# Engineering an antibody Fv against lipoate--protein ligase

The target, lipoate--protein ligase: MYYGEFKAPKGIIKVSLELDGTVISDINISGDFFMYPEEALDDLERLLVGAKAERAELSKLIEEFYGQRQIQAPMLTPDCFVEAIMRAVRR

The starting Fv, with heavy chain (HC) and light chain (LC) each numbered sequentially: VH: QVQLVQSGAEVKKPGASVKVSCKASGYNFLFYPINWVRQATGQGLEWMGWMQPLVGRTGYAQKFQGRVTMTRNTSISTAYMELSSLRSEDTAVYYCARGGSGSSSSSYGALDVWGQGTTVTVSS VL: QSVLTQPPSVSAAPGQKVTISCSGSSSNIGSRNVYWYQQLPGTAPKLLIYSNKPASSGIPDRFSGSKSGTSATLGITGLQTGDEADYYCGTTDKSIAVNPVFGGGTKLTVL

Modelled complex:
Amino acid sequence: MYYGEFKAPKGIIKVSLELDGTVISDINISGDFFMYPEEALDDLERLLVGAKAERAELSKLIEEFYGQRQIQAPMLTPDCFVEAIMRAVRR
Amino acid sequence: QVQLVQSGAEVKKPGASVKVSCKASGYNFLFYPINWVRQATGQGLEWMGWMQPLVGRTGYAQKFQGRVTMTRNTSISTAYMELSSLRSEDTAVYYCARGGSGSSSSSYGALDVWGQGTTVTVSS
Amino acid sequence: QSVLTQPPSVSAAPGQKVTISCSGSSSNIGSRNVYWYQQLPGTAPKLLIYSNKPASSGIPDRFSGSKSGTSATLGITGLQTGDEADYYCGTTDKSIAVNPVFGGGTKLTVL
């Protein structure tokens, strides 16, 4: 079990994850932040399973997710999630 | 209603290729992986691979690596599985199935919606 | 990777209780959720058990799942002739992704 946090200007992102080698096998994202649509966080968690826990891959994946899901999350960019995940992995 | 509808039965000769389609409806196709599973007559289920539609990432079972290609066309919510260099032992029913979870991380890998199956017969 | 082992067949009379076992390893059943699939004759499999309970409200509570260590069990009470089917356990194993692994299947005969 890996754990990481990232404090964004308008909330905090908390990440718990498991790795199989470098691949995310389980992930839970929580915290205190706003994100629309309501289902977006579940979709993001599902999408991250099977991804490599590497900054370049995560950035590309989460940026594509934001565009395709038309995410509205004030002051909460893809990089916020990437950083939270990378902090979990580094510890 | 969440639904996966597959293309019709195929008859192929050894050495040929087959491409099976799987059209999704009733949910957001981009955010759930599609798995492909086959079953020869009187045999068990054999997982072939998964494809994540958003960026097209795939993971193939080792047995099929090099012979299988899983793709999609996001504009029509359709997944594809192509198997090349067919042999008689590839004769089977091929299923697509939706993977992924509800709100819980513990549901990764559950195949909660299945297509009706596509019979592929390989004979000389 | 590990192979999930199921008995090839089980049988019981209508109204009886039956269990179907699924034996795995620490890399799959020991650390991951277990699913059960029902395949009625001539049909596609369907998700029957999600972890320890019916996967949807259309599935009777007489179907249940449990696991202990590296083994899982499907329990069926009040057997009906319509329960005659093949049953597969499934889980995930260590891989690049969340890769499904299936047991060999168990044919349930209701006598």

All structures and effects on binding described here were predicted by computation, and none was measured in a laboratory.

## Trial 1: LC I96Y

The swap LC I96Y, in CDR-L3, was predicted to be neutral. The isoleucine had made no consistent contact with the target, and the larger tyrosine only grazed target D20. Elsewhere, a salt bridge between HC R57 and target E57 disappeared without evident net cost. The starting design remained the reference, the best design so far and the basis for the next trial.

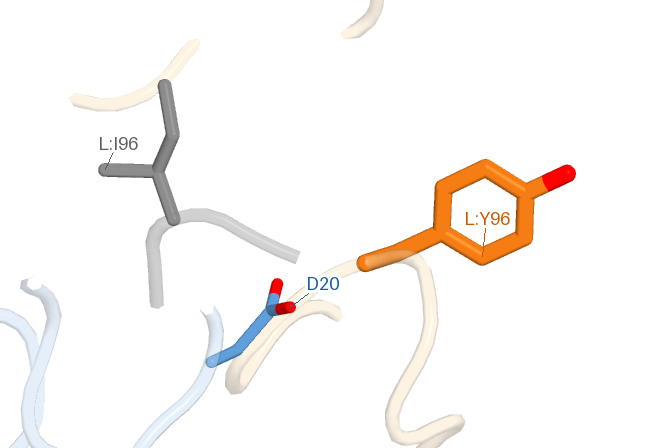
LC I96Y near target D20, with the old binder laid onto the new pose, the old side chain in gray, the new one in orange and the target residue in blue. Each close-up shows one of several predicted models, with close polar atoms joined by dashes; some don't hold up in repeat predictions, and the text doesn't count them.

## Trial 2: HC R57N/LC K94Y

Combining HC R57N in CDR-H2 with LC K94Y in CDR-L3 was predicted to weaken binding greatly. The arginine's salt bridge to target E57 was lost, and the asparagine found no lasting partner. The lysine had rested against target D20, whereas the tyrosine only skimmed target E18, D20 and S25.

Removing two positive charges near acidic residues may have been costly, although trial 1 had lost the same bridge without a penalty. Neither swap was kept.

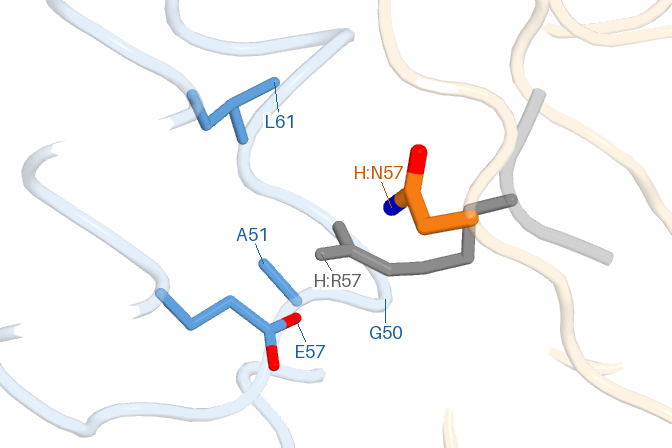
HC R57N with target G50, A51, E57 and L61.

## Trial 3: HC Y108F

HC Y108F, in CDR-H3, came out ahead in the prediction and became the reference. The tyrosine had lain against target D26 and V49. Phenylalanine kept the contact with V49, and HC S105 now met that valine too. The two rings differ only by a hydroxyl, which suggested that a wholly nonpolar ring better suited this hydrophobic spot.

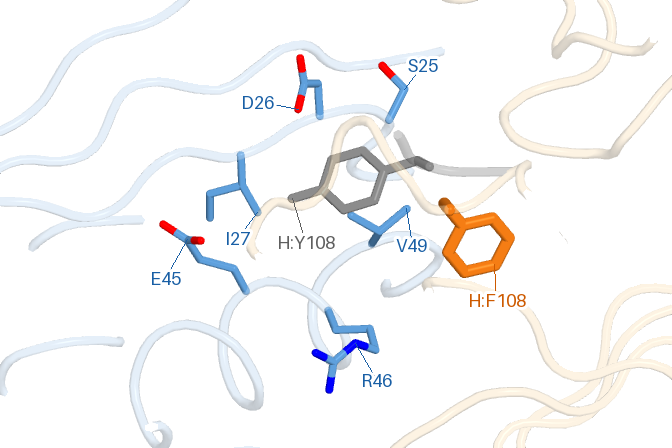
HC Y108F with target S25, D26, I27, E45, R46 and V49.

## Trial 4: HC F108Y/LC R32S

The variant carrying HC F108Y and the CDR-L1 swap LC R32S was expected to be a weaker binder. The restored tyrosine still met target V49, but HC S105 no longer did. Shortening LC R32 to serine also removed a faint contact with target S25. Undoing trial 3 could have accounted for the decline, so the share of the LC swap was unclear.

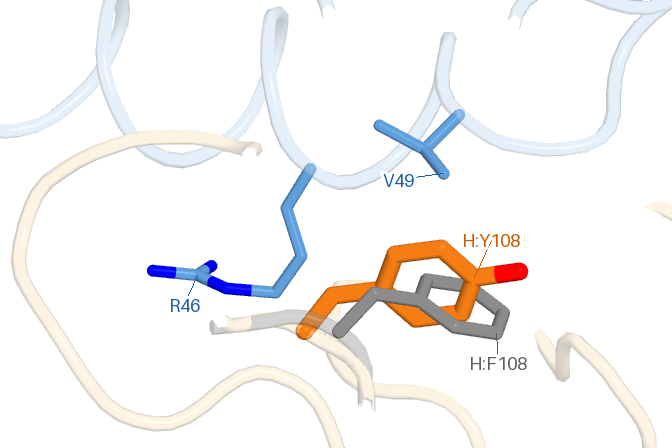
HC F108Y beside target R46 and V49.

## Trial 5: HC S101G/LC P100L

Together, HC S101G in CDR-H3 and LC P100L in CDR-L3 were predicted to be beneficial. Neither position engaged the target consistently before or after, and both HC S105 and LC V98 lost their contact with target V49, so the contacts did not explain the gain. Introducing glycine and removing proline both free the backbone, which may have let the loops settle more comfortably. Their effects were not separated, and both swaps were carried forward.

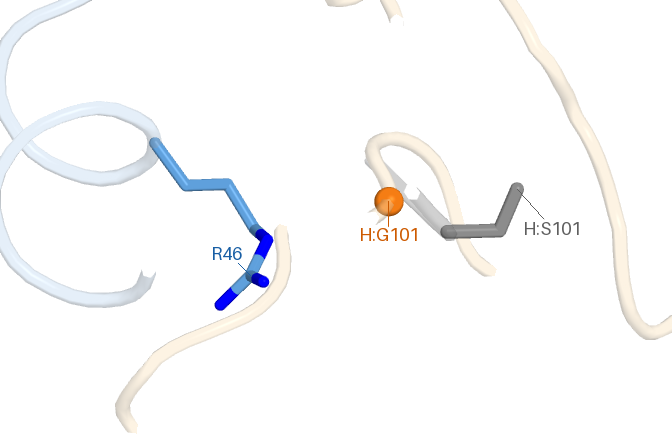
HC S101G with target R46.

## Trial 6: HC F31W/Y32E

The CDR-H1 pair HC F31W/Y32E was predicted to be severely damaging. In the reference, HC F31 nestled among target D43, F65, Q68 and R69 while its backbone hydrogen-bonded to target R46, against which HC Y32 also lay. The variant could not be placed reliably on the target, leaving its contacts unknown. Tryptophan may have been too bulky, or glutamate a poor substitute for an aromatic surface. The reference stood.

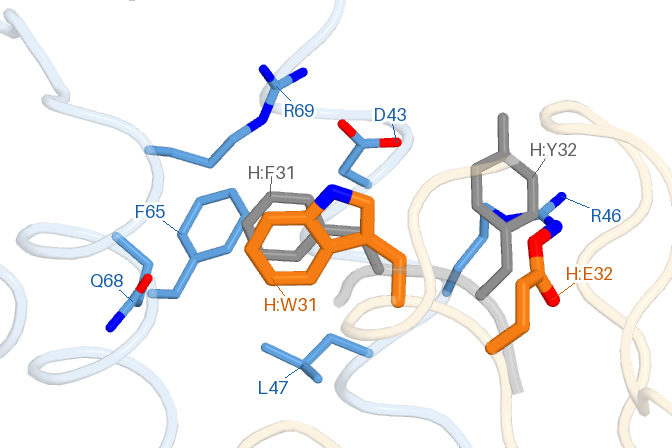
HC F31W/Y32E with target D43, R46, L47, F65, Q68 and R69.

## Trial 7: HC S104R

HC S104R, in CDR-H3, was predicted to be tolerated, with no clear gain. Like the serine, the arginine merely brushed target E45, and it formed no salt bridge despite the complementary charge. HC F31 picked up a contact with target L47, but the swap was not retained.

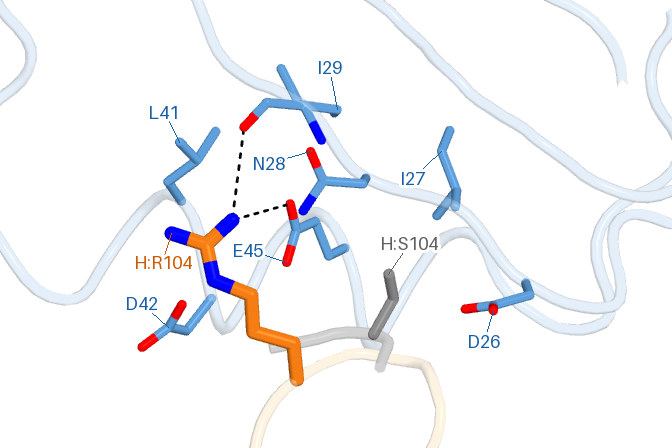
HC S104R with target D26, I27, N28, I29, L41, D42 and E45.

## Trial 8: HC Q52V/S104G

HC Q52V/S104G, spanning CDR-H2 and CDR-H3, was predicted to strengthen binding. Valine touched target L47 more lightly than glutamine had. The glycine lay in glancing contact with target D42, E45 and R46, where serine had reached only E45.

The new interactions arose further along CDR-H3: HC S105 settled against target D26, HC S107 hydrogen-bonded to target R46, and HC F108 leaned on that same arginine. A more pliable loop plausibly let these neighbors fit better, though this trial alone could not divide the credit between the swaps. Both entered the reference.

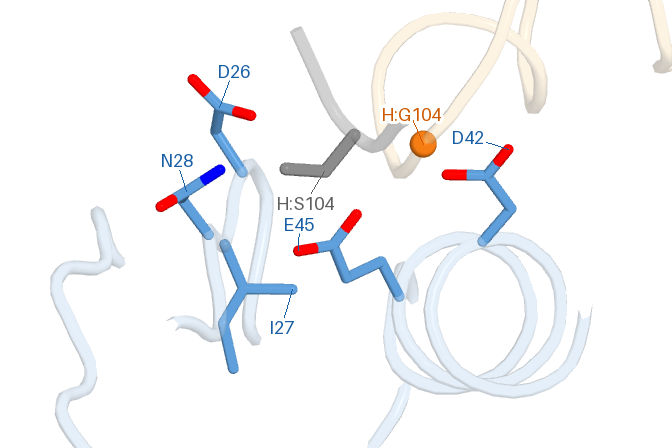
HC S104G with target D26, I27, N28, D42 and E45.

## Trial 9: HC P33L/S103M

With HC P33L in CDR-H1 and HC S103M in CDR-H3, the design came out far behind in the prediction. Methionine made fuller contact with target D42 than serine had. However, the proline's close fit against target R46 gave way to a leucine that only grazed R46 and L47.

Contacts were also lost between HC F31 and target D43, HC L54 and target L47, and HC S105 and target D26. One local gain apparently could not offset a looser fit across the HC loops, and the pair was dropped.

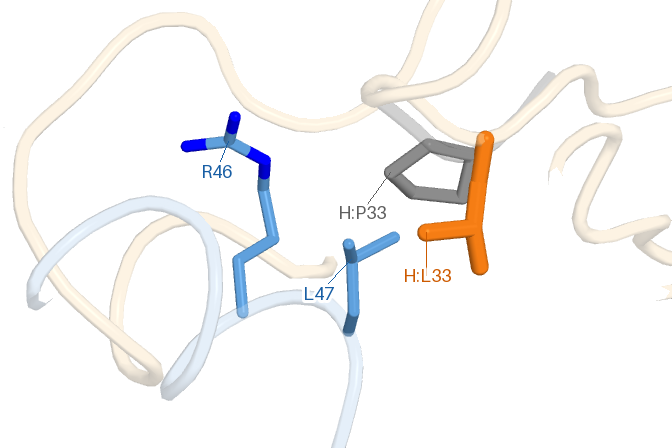
HC P33L beside target R46 and L47.

## Trial 10: HC F31L/F108Y

HC F31L/F108Y was predicted to be deleterious. Leucine preserved most of the contacts of HC F31, including the backbone hydrogen bond, but lost target Q68. Tyrosine at HC 108 kept target V49 but lost R46, and the hydrogen bond from HC S107 to that arginine vanished too. Since tyrosine had already compared poorly in trial 3, the cost of the leucine itself remained uncertain.

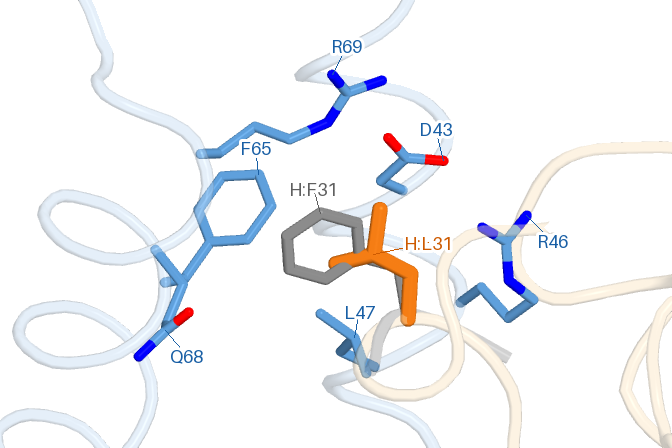
HC F31L with target D43, R46, L47, F65, Q68 and R69.

## Trial 11: HC G104S

The single reversion HC G104S was predicted to weaken binding. Serine lost the glycine's light contacts, and the interactions that HC S105, S107 and F108 had gained in trial 8 all disappeared. A new backbone hydrogen bond from HC G100 to target R46 did not compensate.

Because HC V52 stayed in place, this trial isolated the value of the glycine, which was kept. Serine and arginine had performed alike here, so the advantage probably lay in a backbone shape more accessible to glycine.

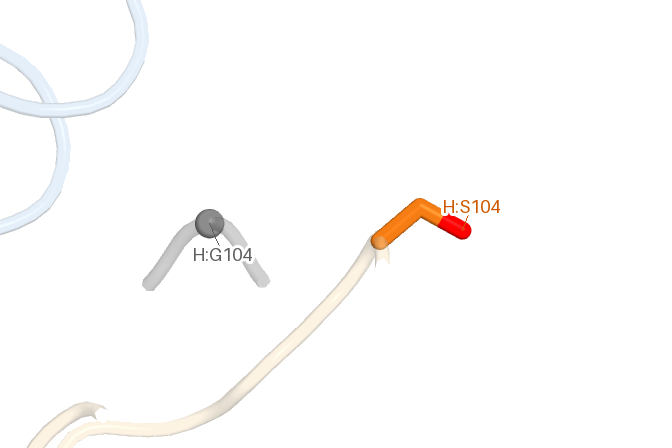
HC G104S, with the old binder laid onto the new pose and no target residue near enough to draw.

## Trial 12: HC F31M/R57Q

The HC F31M/R57Q variant was expected to be a much weaker binder. In the reference, HC F31 occupied its site beside target F65, while HC R57 now lay along target G50 and A51. No dependable arrangement emerged for the variant complex. Flexible methionine may have replaced the flat ring poorly, but the loss of the long, charged arginine could also have mattered.

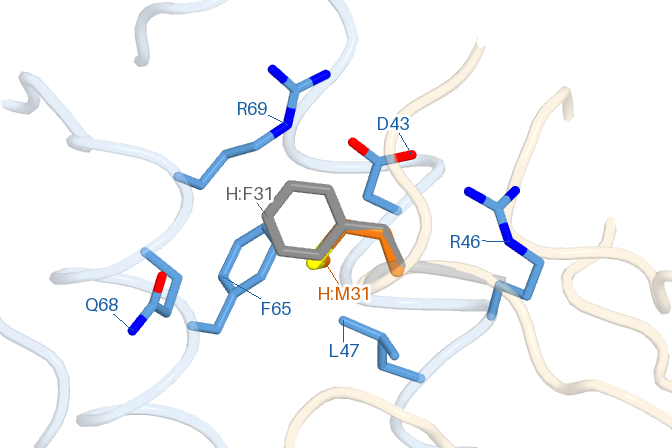
HC F31M, with the variant laid onto the earlier design's pose, among target D43, R46, L47, F65, Q68 and R69.

## Trial 13: HC S105D

HC S105D, in CDR-H3, was predicted to be strongly deleterious. The serine had fitted against target D26, I27 and E45, hydrogen-bonding to D26 and to the backbone of I27. Aspartate made only marginal contact with target S25 and D26. HC S107 and F108 lost their hold on target R46, and LC R32 lost its salt bridge to target D20. Replacing a hydrogen-bond donor with a negative charge beside two acidic residues probably pushed the loop out of position.

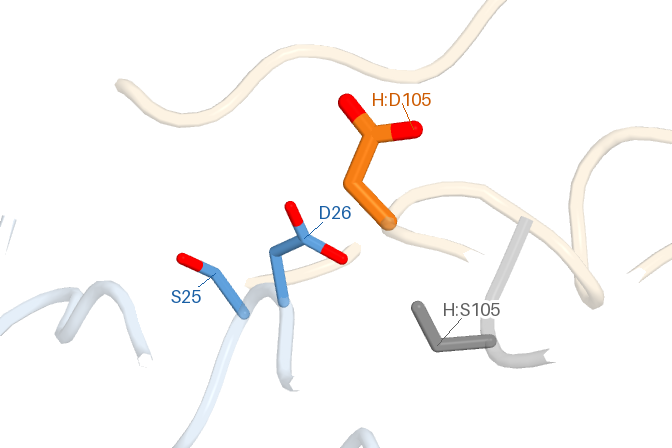
HC S105D near target S25 and D26, with the old binder laid onto the new pose.

## Trial 14: HC F31Y

HC F31Y came out far behind the reference in the prediction. Tyrosine retained the contacts with target D43, F65 and R69 and the backbone bond to R46. It no longer lay against target Q68, but added hydrogen bonds to the backbone of Q68 and R69.

Meanwhile, HC S105 lost its fit against target D26, and HC S107 and F108 lost target R46. Accommodating the hydroxyl may have shifted the Fv enough to unseat CDR-H3, outweighing the new bonds.

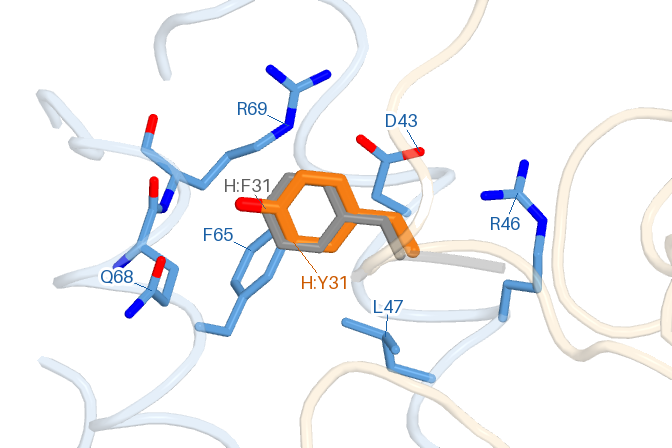
HC F31Y with target D43, R46, L47, F65, Q68 and R69.

## Trial 15: HC L54Y

The CDR-H2 swap HC L54Y was predicted to be highly damaging. Leucine had tucked against target L47, E64, F65 and Q68, all in helices. The variant's position on the target was too uncertain to assign contacts. A likely reading was that the longer, rigid ring with its polar tip did not fit this partly hydrophobic site.

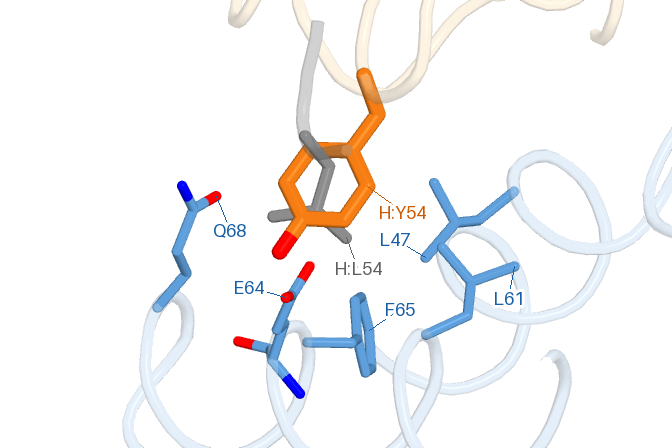
HC L54Y with target L47, L61, E64, F65 and Q68.

## Trial 16: HC G104S/F108Y

The double reversion HC G104S/F108Y was predicted to weaken binding sharply. Serine brushed only target E45, tyrosine kept target V49 but lost R46, and HC S107 no longer bonded to that arginine. A backbone bond from HC G100 to target R46 and a salt bridge from LC R32 to target E18 did not rescue the design. Both restored residues had been disfavored individually, in trials 3 and 11, and their costs appeared to accumulate.

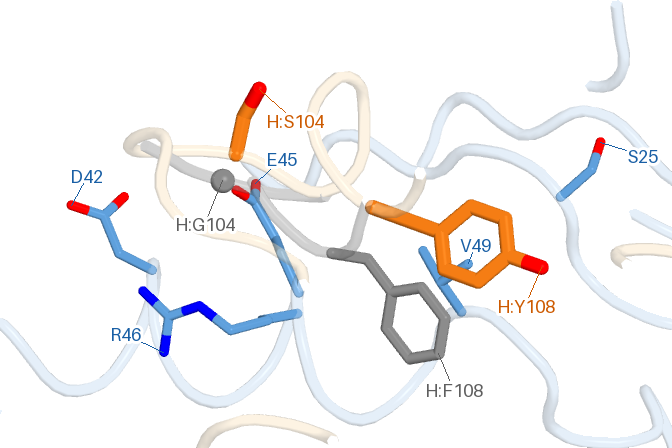
HC G104S/F108Y with target S25, D42, E45, R46 and V49.

## The resulting design

The best design was the reference established in trial 8. It carried HC Q52V/S101G/S104G/Y108F and LC P100L, and came out far ahead of the starting Fv in the prediction.

Its sequence: VH: QVQLVQSGAEVKKPGASVKVSCKASGYNFLFYPINWVRQATGQGLEWMGWMVPLVGRTGYAQKFQGRVTMTRNTSISTAYMELSSLRSEDTAVYYCARGGGGSGSSSFGALDVWGQGTTVTVSS VL: QSVLTQPPSVSAAPGQKVTISCSGSSSNIGSRNVYWYQQLPGTAPKLLIYSNKPASSGIPDRFSGSKSGTSATLGITGLQTGDEADYYCGTTDKSIAVNLVFGGGTKLTVL

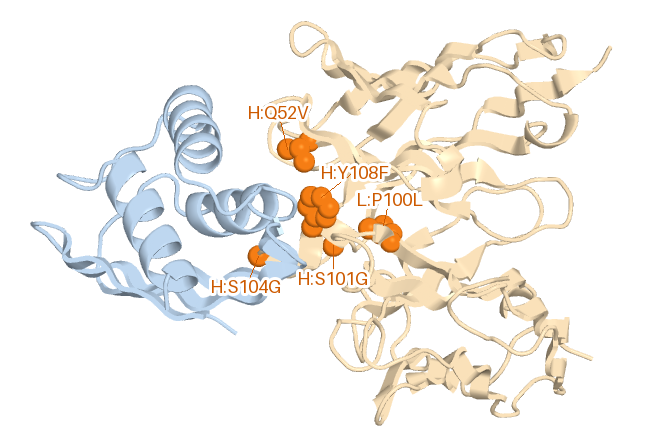
The whole final complex, with the target in pale blue, the binder in pale orange and the side chains that differ from the start as orange spheres.

## What the predictions favored

On the target's helices, the predictions favored closely fitting nonpolar side chains: phenylalanine at HC 31, among target D43, F65, Q68 and R69, and leucine at HC 54, against target L47 and F65. Target R46 served as a hub, engaged by the backbone of HC F31 and by HC Y32, P33, S107 and F108.

In CDR-H3, they favored glycine at HC 104, a small hydrogen-bonding serine at HC 105 facing target D26 and I27, and phenylalanine at HC 108 against target R46 and V49. HC R57 beside target G50 and A51, and LC R32 paired with target D20, also contributed contacts, although neither was tested alone.

The clearest things to avoid were tyrosine at HC 31, 54 or 108, a negative charge at HC 105 and a return to serine at HC 104. Other replacements of HC F31, Y32 and P33 fell behind as well, but were tried only in pairs. Overall, the predictions favored keeping CDR-H1 and CDR-H3 seated together around target R46 over adding a contact at any one position.